Substitutions in a nanobody designed against ribosome hibernation promoting factor

The target is ribosome hibernation promoting factor from Opitutae.

Target sequence: MNHTNKSHDVIVTGIHLELTPSLKHYVQEKAERLFRHQAHIVRIRVELECDRKHDVAHKFVAKAHVELRGPNINCSADSEEMHKSIDLLVDKIDHILHKRHGQHKDKRNHPHPVEFDGVELPKAI

Starting nanobody, numbered sequentially along the chain: QVQLQESGGGLVQAGGSLRLSCAGSGRTSGIYEVAWFRQAPGKEREFVSSIFLPHDIIVYRDSVKGRFTIARDNAANAVYLQMNSLKPEDTAVYYCAANIGYSDYDYWGQGTQVTVSS

Folding the sequences together gives this model.
Amino acid sequence: MNHTNKSHDVIVTGIHLELTPSLKHYVQEKAERLFRHQAHIVRIRVELECDRKHDVAHKFVAKAHVELRGPNINCSADSEEMHKSIDLLVDKIDHILHKRHGQHKDKRNHPHPVEFDGVELPKAI
Amino acid sequence: QVQLQESGGGLVQAGGSLRLSCAGSGRTSGIYEVAWFRQAPGKEREFVSSIFLPHDIIVYRDSVKGRFTIARDNAANAVYLQMNSLKPEDTAVYYCAANIGYSDYDYWGQGTQVTVSS
Repeated sequence: MNHTNKSHDVIVTGIHLELTPSLKHYVQEKAERLFRHQAHIVRIRVELECDRKHDVAHKFVAKAHVELRGPNINCSADSEEMHKSIDLLVDKIDHILHKRHGQHKDKRNHPHPVEFDGVELPKAI
Repeated sequence: QVQLQESGGGLVQAGGSLRLSCAGSGRTSGIYEVAWFRQAPGKEREFVSSIFLPHDIIVYRDSVKGRFTIARDNAANAVYLQMNSLKPEDTAVYYCAANIGYSDYDYWGQGTQVTVSS
């Protein structure tokens, strides 16, 4: 038994912001929650940005591209503090993933039209 | 203007404990993060642990999780690194560092030697 589970593929970059080891580790730990909930995630790319043009309330932007075996997810979150933006981003992704799962379950039990957030799909109500 | 001073280093046998202190002076109210780094001879300086002060968000490198604990003491204007179950590979000069926001660490202490004998 010499081969075990490898680290999940999380890529973190900084834009106009020093990507410290502490922020990198924070993103990696928060992203692990998403992998535990969804085996279909191939890779998560996270961009952390300090946008100096925005006011204080929107200065720190976290953007994600979640590569899945199904439709990908693109979303972002911003706030006055980078850790908060990362938390909001992960919560948004988690919500989108649960919404997709719930829509599939709801379709089988209560068939209704479904809608994906953050992904261009032909379904609409 | 922030000045940082480490203390608490020394020689200890493997399995032992040490508590490092990072005392701050000057305008410390503007500090957002205090981090511990270490550098062994001939190696690159590496991140050990940090505390983000606005919300007490704590991060550890994987190799020290469960053995090291970072904490702050506002009354003493200090951040501590409690190091338990020390191993020879923990031998290094330990530095505390601080920043004012999401920038590079602008303030560094002089370092304190930690030596763990086998």

Every structure and binding effect described here is a computational prediction, not a measurement.

Round 1 introduces I57F, V59Q and Y105H, which together are predicted to be damaging. In the starting nanobody, Ile57 of CDR2 rests against target Tyr26 and His83, nearby Val59 against target His25, and Tyr105 of CDR3 against target Thr20. The variant cannot be placed reliably on the target, so its contacts are unknown, and the starting design remains the current lead.

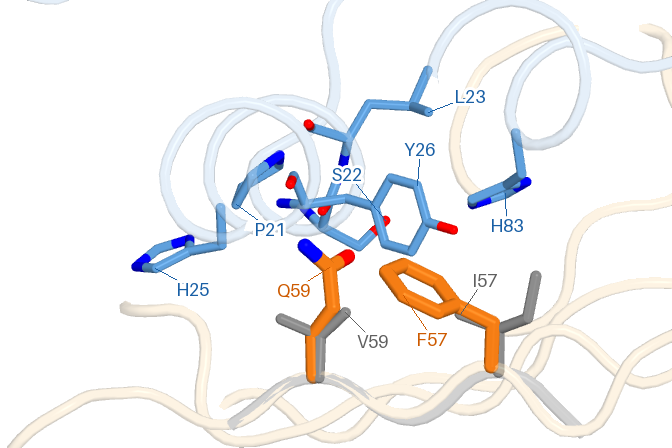
V59Q and I57F overlaid on the earlier pose near target His25, Tyr26 and His83, with old side chains gray, new ones orange and target residues blue. In every panel, a dashed line is a polar contact in that particular model; only those that persist from model to model count as bonds in the text.

Round 2 combines G30S, Y32R and F52D, and is predicted to be damaging. Neither CDR1 residue holds a steady contact beforehand, whereas Phe52 of CDR2 lies against target Glu81 and His83. No dependable pose emerges, but an aspartate so near that glutamate could be repelled.

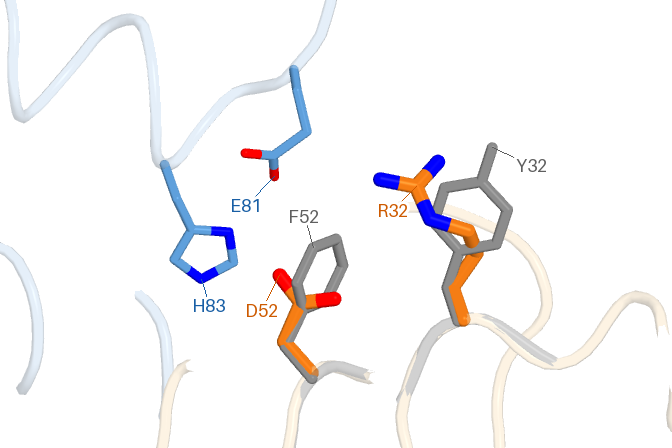
F52D and Y32R overlaid on the earlier pose, beside target Glu81 and His83.

In round 3, F52S, D104E and D106S are predicted to be damaging. Serine removes the ring that meets target Glu81 and His83, and glutamate retains the negative charge that the nanobody's Asp104 holds near target Glu18. Asp106, also in CDR3, has no steady partner to lose. How the variant would sit is uncertain.

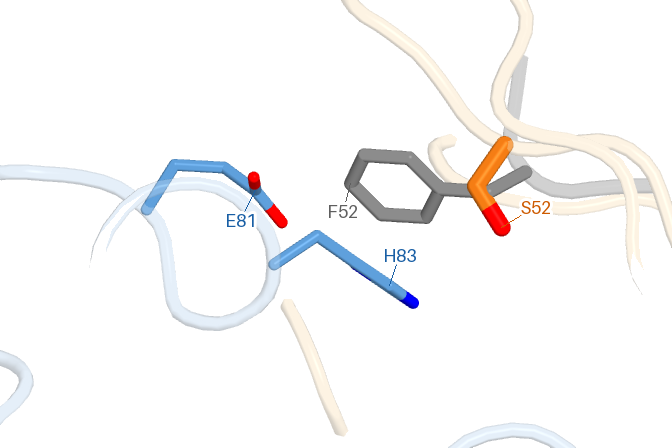
F52S with target Glu81 and His83.

Round 4 makes S50T, F52Y and S103R, a set predicted to be damaging. The nanobody's Ser50 only grazes target Ser22, as its Ser103 does target Glu18 and Thr20. All three replacements add bulk, so crowding is possible, although there is no trustworthy pose to confirm it.

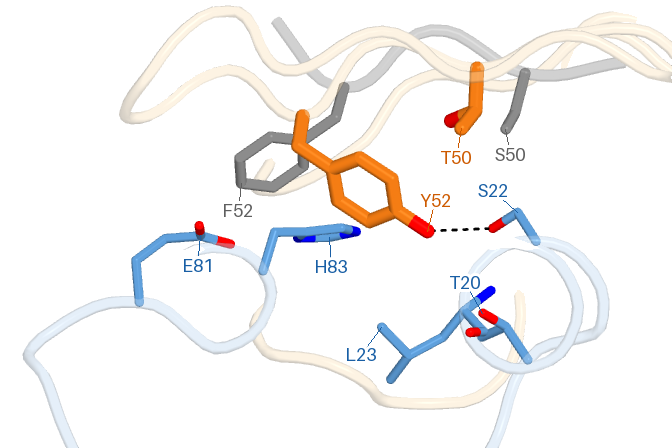
F52Y and S50T with target Ser22, Glu81 and His83.

For round 5, with I57V, V59F and Y102F, the predicted effect is damaging. Tyr102 of CDR3 nestles against target Leu17, Phe60 and Met82, and hydrogen bonds to target Glu81 and the Met82 backbone. Phenylalanine lacks the hydroxyl for such bonds, but the variant's placement is unresolved and the CDR2 substitutions may matter as much.

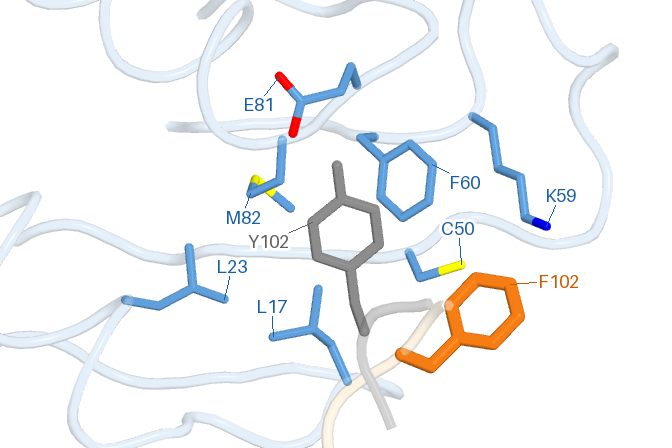
Y102F overlaid on the earlier pose, among target Leu17, Phe60, Glu81 and Met82.

Round 6 brings together F52D, I100R and D104E, and is predicted to be damaging. The nanobody's Ile100 has no stable contact. In the earlier pose, the other substitutions would leave acidic side chains facing target Glu81 and Glu18. Repulsion is plausible, though no reliable complex is obtained.

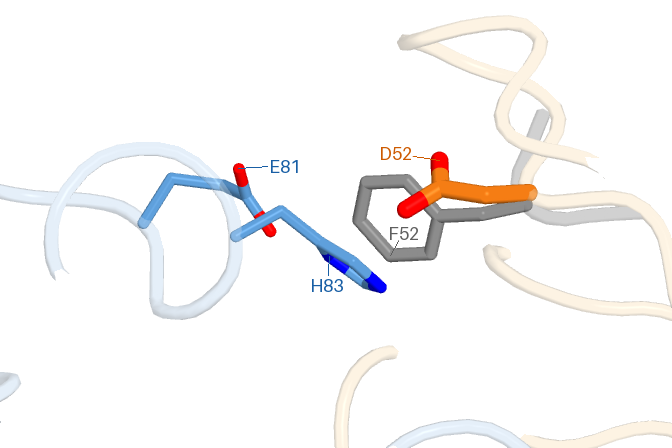
F52D overlaid on the earlier pose, beside target Glu81 and His83.

The round 7 substitutions, S50G, Y102K and Y105L, are predicted to be damaging. Lysine would put a charge among target Leu17, Phe60 and Met82, which probably suits these nonpolar residues poorly, and leucine replaces the ring lying on target Thr20. The new contacts cannot be assigned.

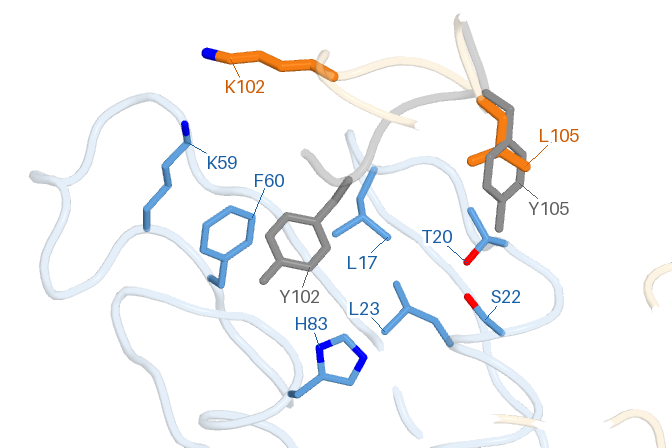
Y102K and Y105L overlaid on the earlier pose, near target Leu17, Thr20 and Phe60.

Round 8 tests I57W, V59T and D104K, and the combination is predicted to be damaging. Lysine could in principle pair with target Glu18, yet the variant finds no convincing pose. A bulky tryptophan by target Tyr26 and His83, or a more polar residue by target His25, might outweigh any benefit.

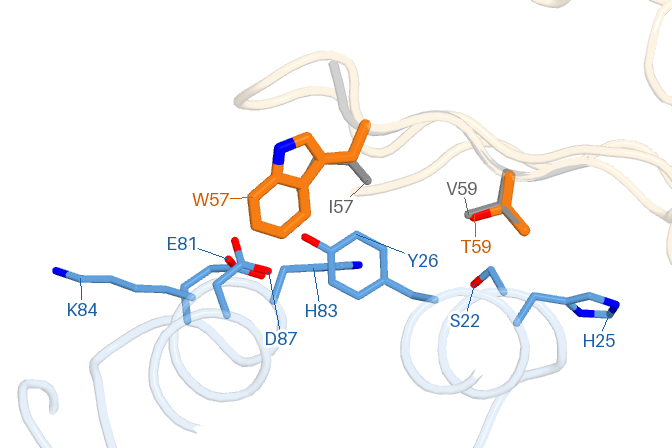
I57W and V59T overlaid on the earlier pose, near target His25, Tyr26 and His83.

In round 9, I57T, Y102H and Y105H have a damaging predicted effect. Each puts a smaller, more polar side chain where the nanobody leans on the target, at target Tyr26, Leu17 and Thr20 among others. Poorer nonpolar packing is a possible cause, but the variant's pose is undetermined.

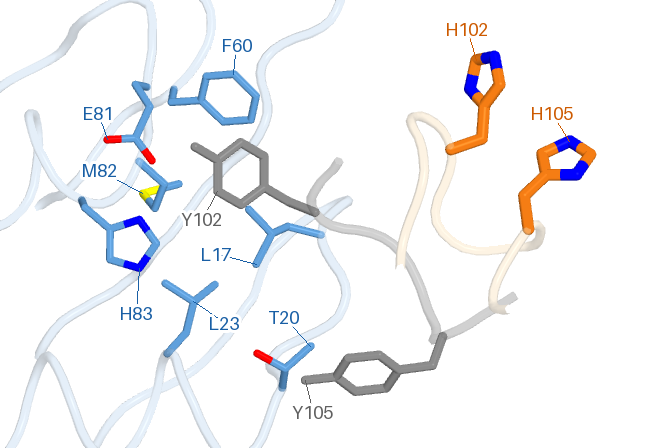
Y102H and Y105H overlaid on the earlier pose, near target Leu17, Thr20, Phe60 and Met82.

Round 10 alters CDR3 with Y102L, S103T and Y105R, and is predicted to be damaging. Leucine stays nonpolar but cannot make the tyrosine's hydrogen bonds, while arginine brings a charge toward target Thr20. Without a credible pose, the cause stays open. The starting design is still the current lead.

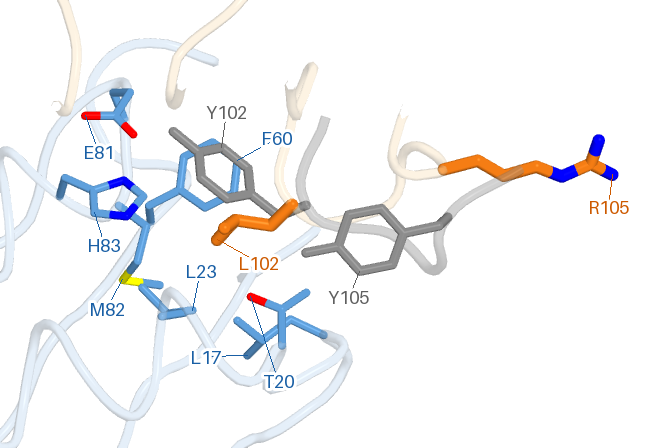
Y102L and Y105R with target Leu17, Thr20, Phe60 and Met82.

Round 11 introduces I31L, F52T and P54K, which are predicted to be strongly advantageous. The nanobody's Thr52 still lies against target His83 and makes a hydrogen bond to target Glu81 that phenylalanine could not. Its Lys54 reaches target Glu80 and Glu81, where proline had no steady contact, and a positive charge plausibly suits this acidic patch. Position 31 in CDR1 has no lasting contact before or after.

Elsewhere in the nanobody, Tyr32 gains a hydrogen bond to the backbone of target His83, Ser50 gains one to target Ser22, and framework Phe47 meets target His25. Its Tyr102 leaves target Phe60 and now lies against target Leu17, Cys50 and Arg52. No single substitution can be credited, and all three are carried forward in the current lead.

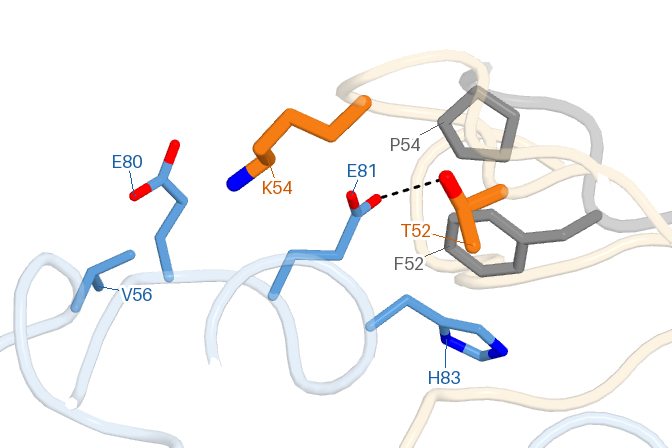
F52T and P54K with target Glu80, Glu81 and His83.

Round 12 applies K54S, Y102I and D104G to the current lead, and is predicted to be strongly damaging. Serine gives up the contacts with target Glu80 and Glu81. The nanobody's Tyr32 loses its hold on target His83, although it gains a hydrogen bond to target Glu81. In CDR3, Ile102 settles against target Leu23, Phe60 and Met82, and Gly104 makes a backbone hydrogen bond with target Glu18. These new contacts look reasonable, so the losses around target residues 80 to 83 may dominate.

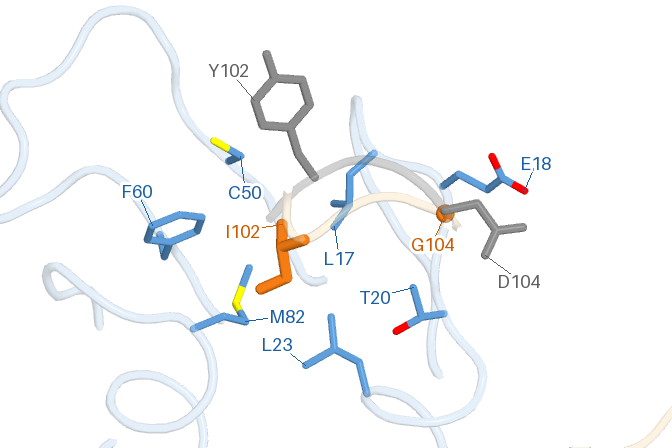
Y102I and D104G with target Glu18, Leu23, Phe60 and Met82.

In round 13, K54R, V59I and D104E are predicted to be severely damaging. In the current lead these positions meet target Glu80 and Glu81, His25 and Tyr26, and Glu18, respectively. Each replacement is chemically similar but larger, and the variant can no longer be placed with confidence. The contacts do not explain so large an effect.

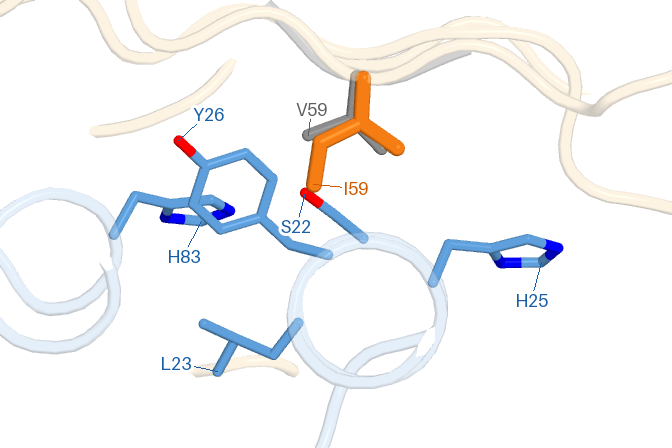
V59I overlaid on the earlier pose, near target His25 and Tyr26.

Round 14 makes E33D, I57Y and G101N, with a strongly damaging predicted result. The shorter Asp33 in CDR1 loses the hydrogen bond to target Ser22. The nanobody's Tyr57 stays on target Tyr26 but trades target His83 and Lys84 for hydrogen bonds to target His25 and Glu29. Its Asn101 lacks even the glycine's faint contact with target Leu17 and Phe60. The pose shifts, and despite some new packing, the nanobody's Tyr32 loses its bond to the target His83 backbone and framework Phe37 and Phe47 part from target Pro21 and Ser22, respectively. The new bonds apparently do not make up for these losses, and the current lead is kept.

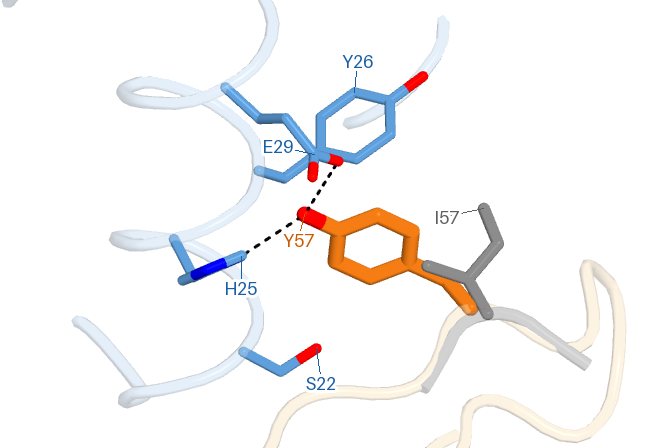
I57Y with target Ser22, His25, Tyr26 and Glu29, the earlier nanobody being overlaid on the new pose.

Round 15 combines I58K, I100R and Y102V, and is predicted to be advantageous. The nanobody's Val102 keeps target Leu17 and exchanges target Cys50 and Arg52 for Leu23 and Phe60, giving up a backbone hydrogen bond with target Glu18. A compact nonpolar side chain may fit this hydrophobic patch well, though the substitution is not isolated. The nanobody's Lys58 only brushes target Tyr26, as isoleucine did, and its Arg100 has no steady partner, but their added charge could act at a distance. Framework Lys65 gains packing against target Glu29, while the nanobody's Tyr105 leaves target Thr20. This variant becomes the current lead.

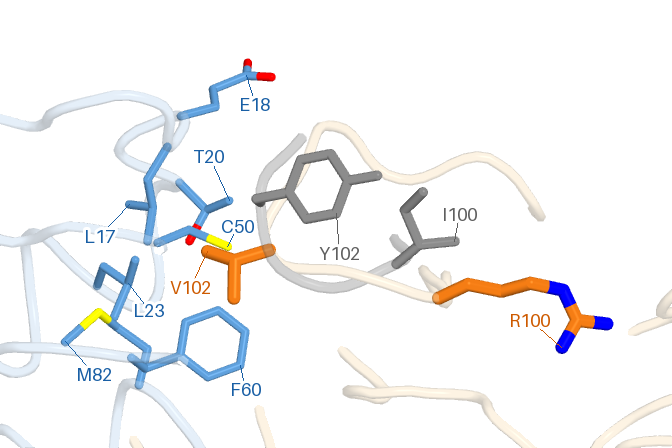
Y102V and I100R with target Leu17, Leu23, Cys50 and Phe60.

In round 16, Y32N, T52D and D104E are predicted to be strongly damaging. The current lead's Tyr32 lies against target Glu81 and His83, and hydrogen bonds to that histidine and to the target backbone at Met82 and His83. Asparagine is probably too short to do the same. Aspartate replaces the threonine bonded to target Glu81 with a like charge, and glutamate keeps an acid near target Glu18. No reliable pose is found, and the substitutions are not kept.

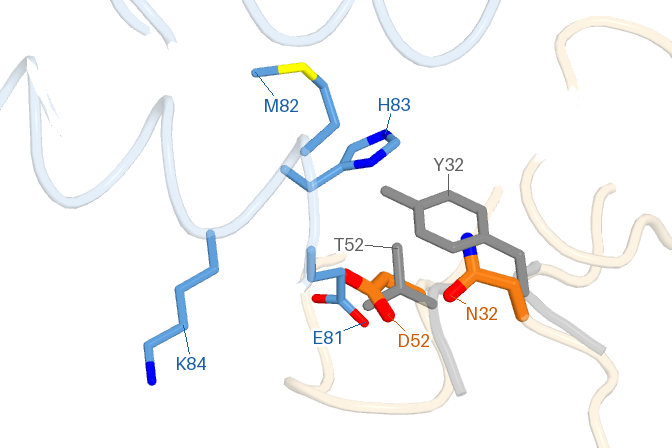
Y32N and T52D overlaid on the earlier pose, near target Glu81, Met82 and His83.

The best design overall is that of round 15. It carries I31L, F52T, P54K, I58K, I100R and Y102V, which together are predicted to be strongly advantageous relative to the start.

Final sequence: QVQLQESGGGLVQAGGSLRLSCAGSGRTSGLYEVAWFRQAPGKEREFVSSITLKHDIKVYRDSVKGRFTIARDNAANAVYLQMNSLKPEDTAVYYCAANRGVSDYDYWGQGTQVTVSS

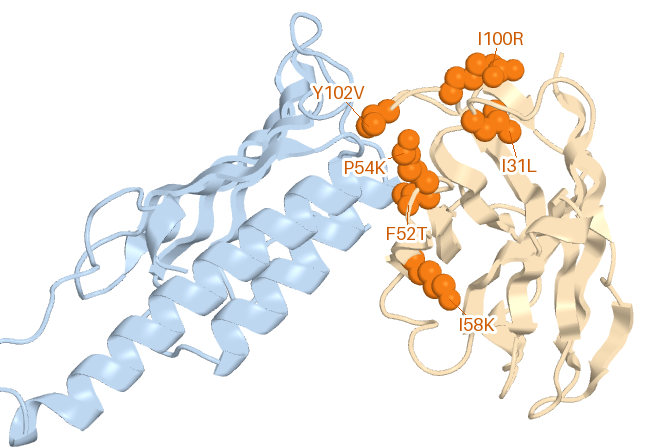
The whole final complex, with the target pale blue, the nanobody pale orange and side chains that differ from the start as orange spheres.

The predictions favor a binder that engages target Glu80 to Lys84 through both hydrogen bonds and packing. The nanobody does so with tyrosine at 32, threonine at 52, lysine at 54 and histidine at 55. Along the target helix from Pro21 to Glu29, the favored design keeps Glu33 and Ser50 bonded to target Ser22, aromatic Phe37 and Phe47 and aliphatic Ile57 and Val59 for packing, and Lys65 in a salt bridge with target Glu29. Valine at binder position 102 covers target Leu17, Leu23 and Phe60, although variants with leucine or isoleucine there fare worse, so nonpolar character alone is no guarantee.

The predictions disfavor combinations that put aspartate at binder position 52, shorten the side chains at 32 or 33, or replace Lys54, Ile57 or Val59. The binder's Asp104 remains close to the like charge of target Glu18, yet no variant with glutamate, lysine or glycine there improves on the current lead. Because substitutions are always made in groups, each of these positional preferences is an inference.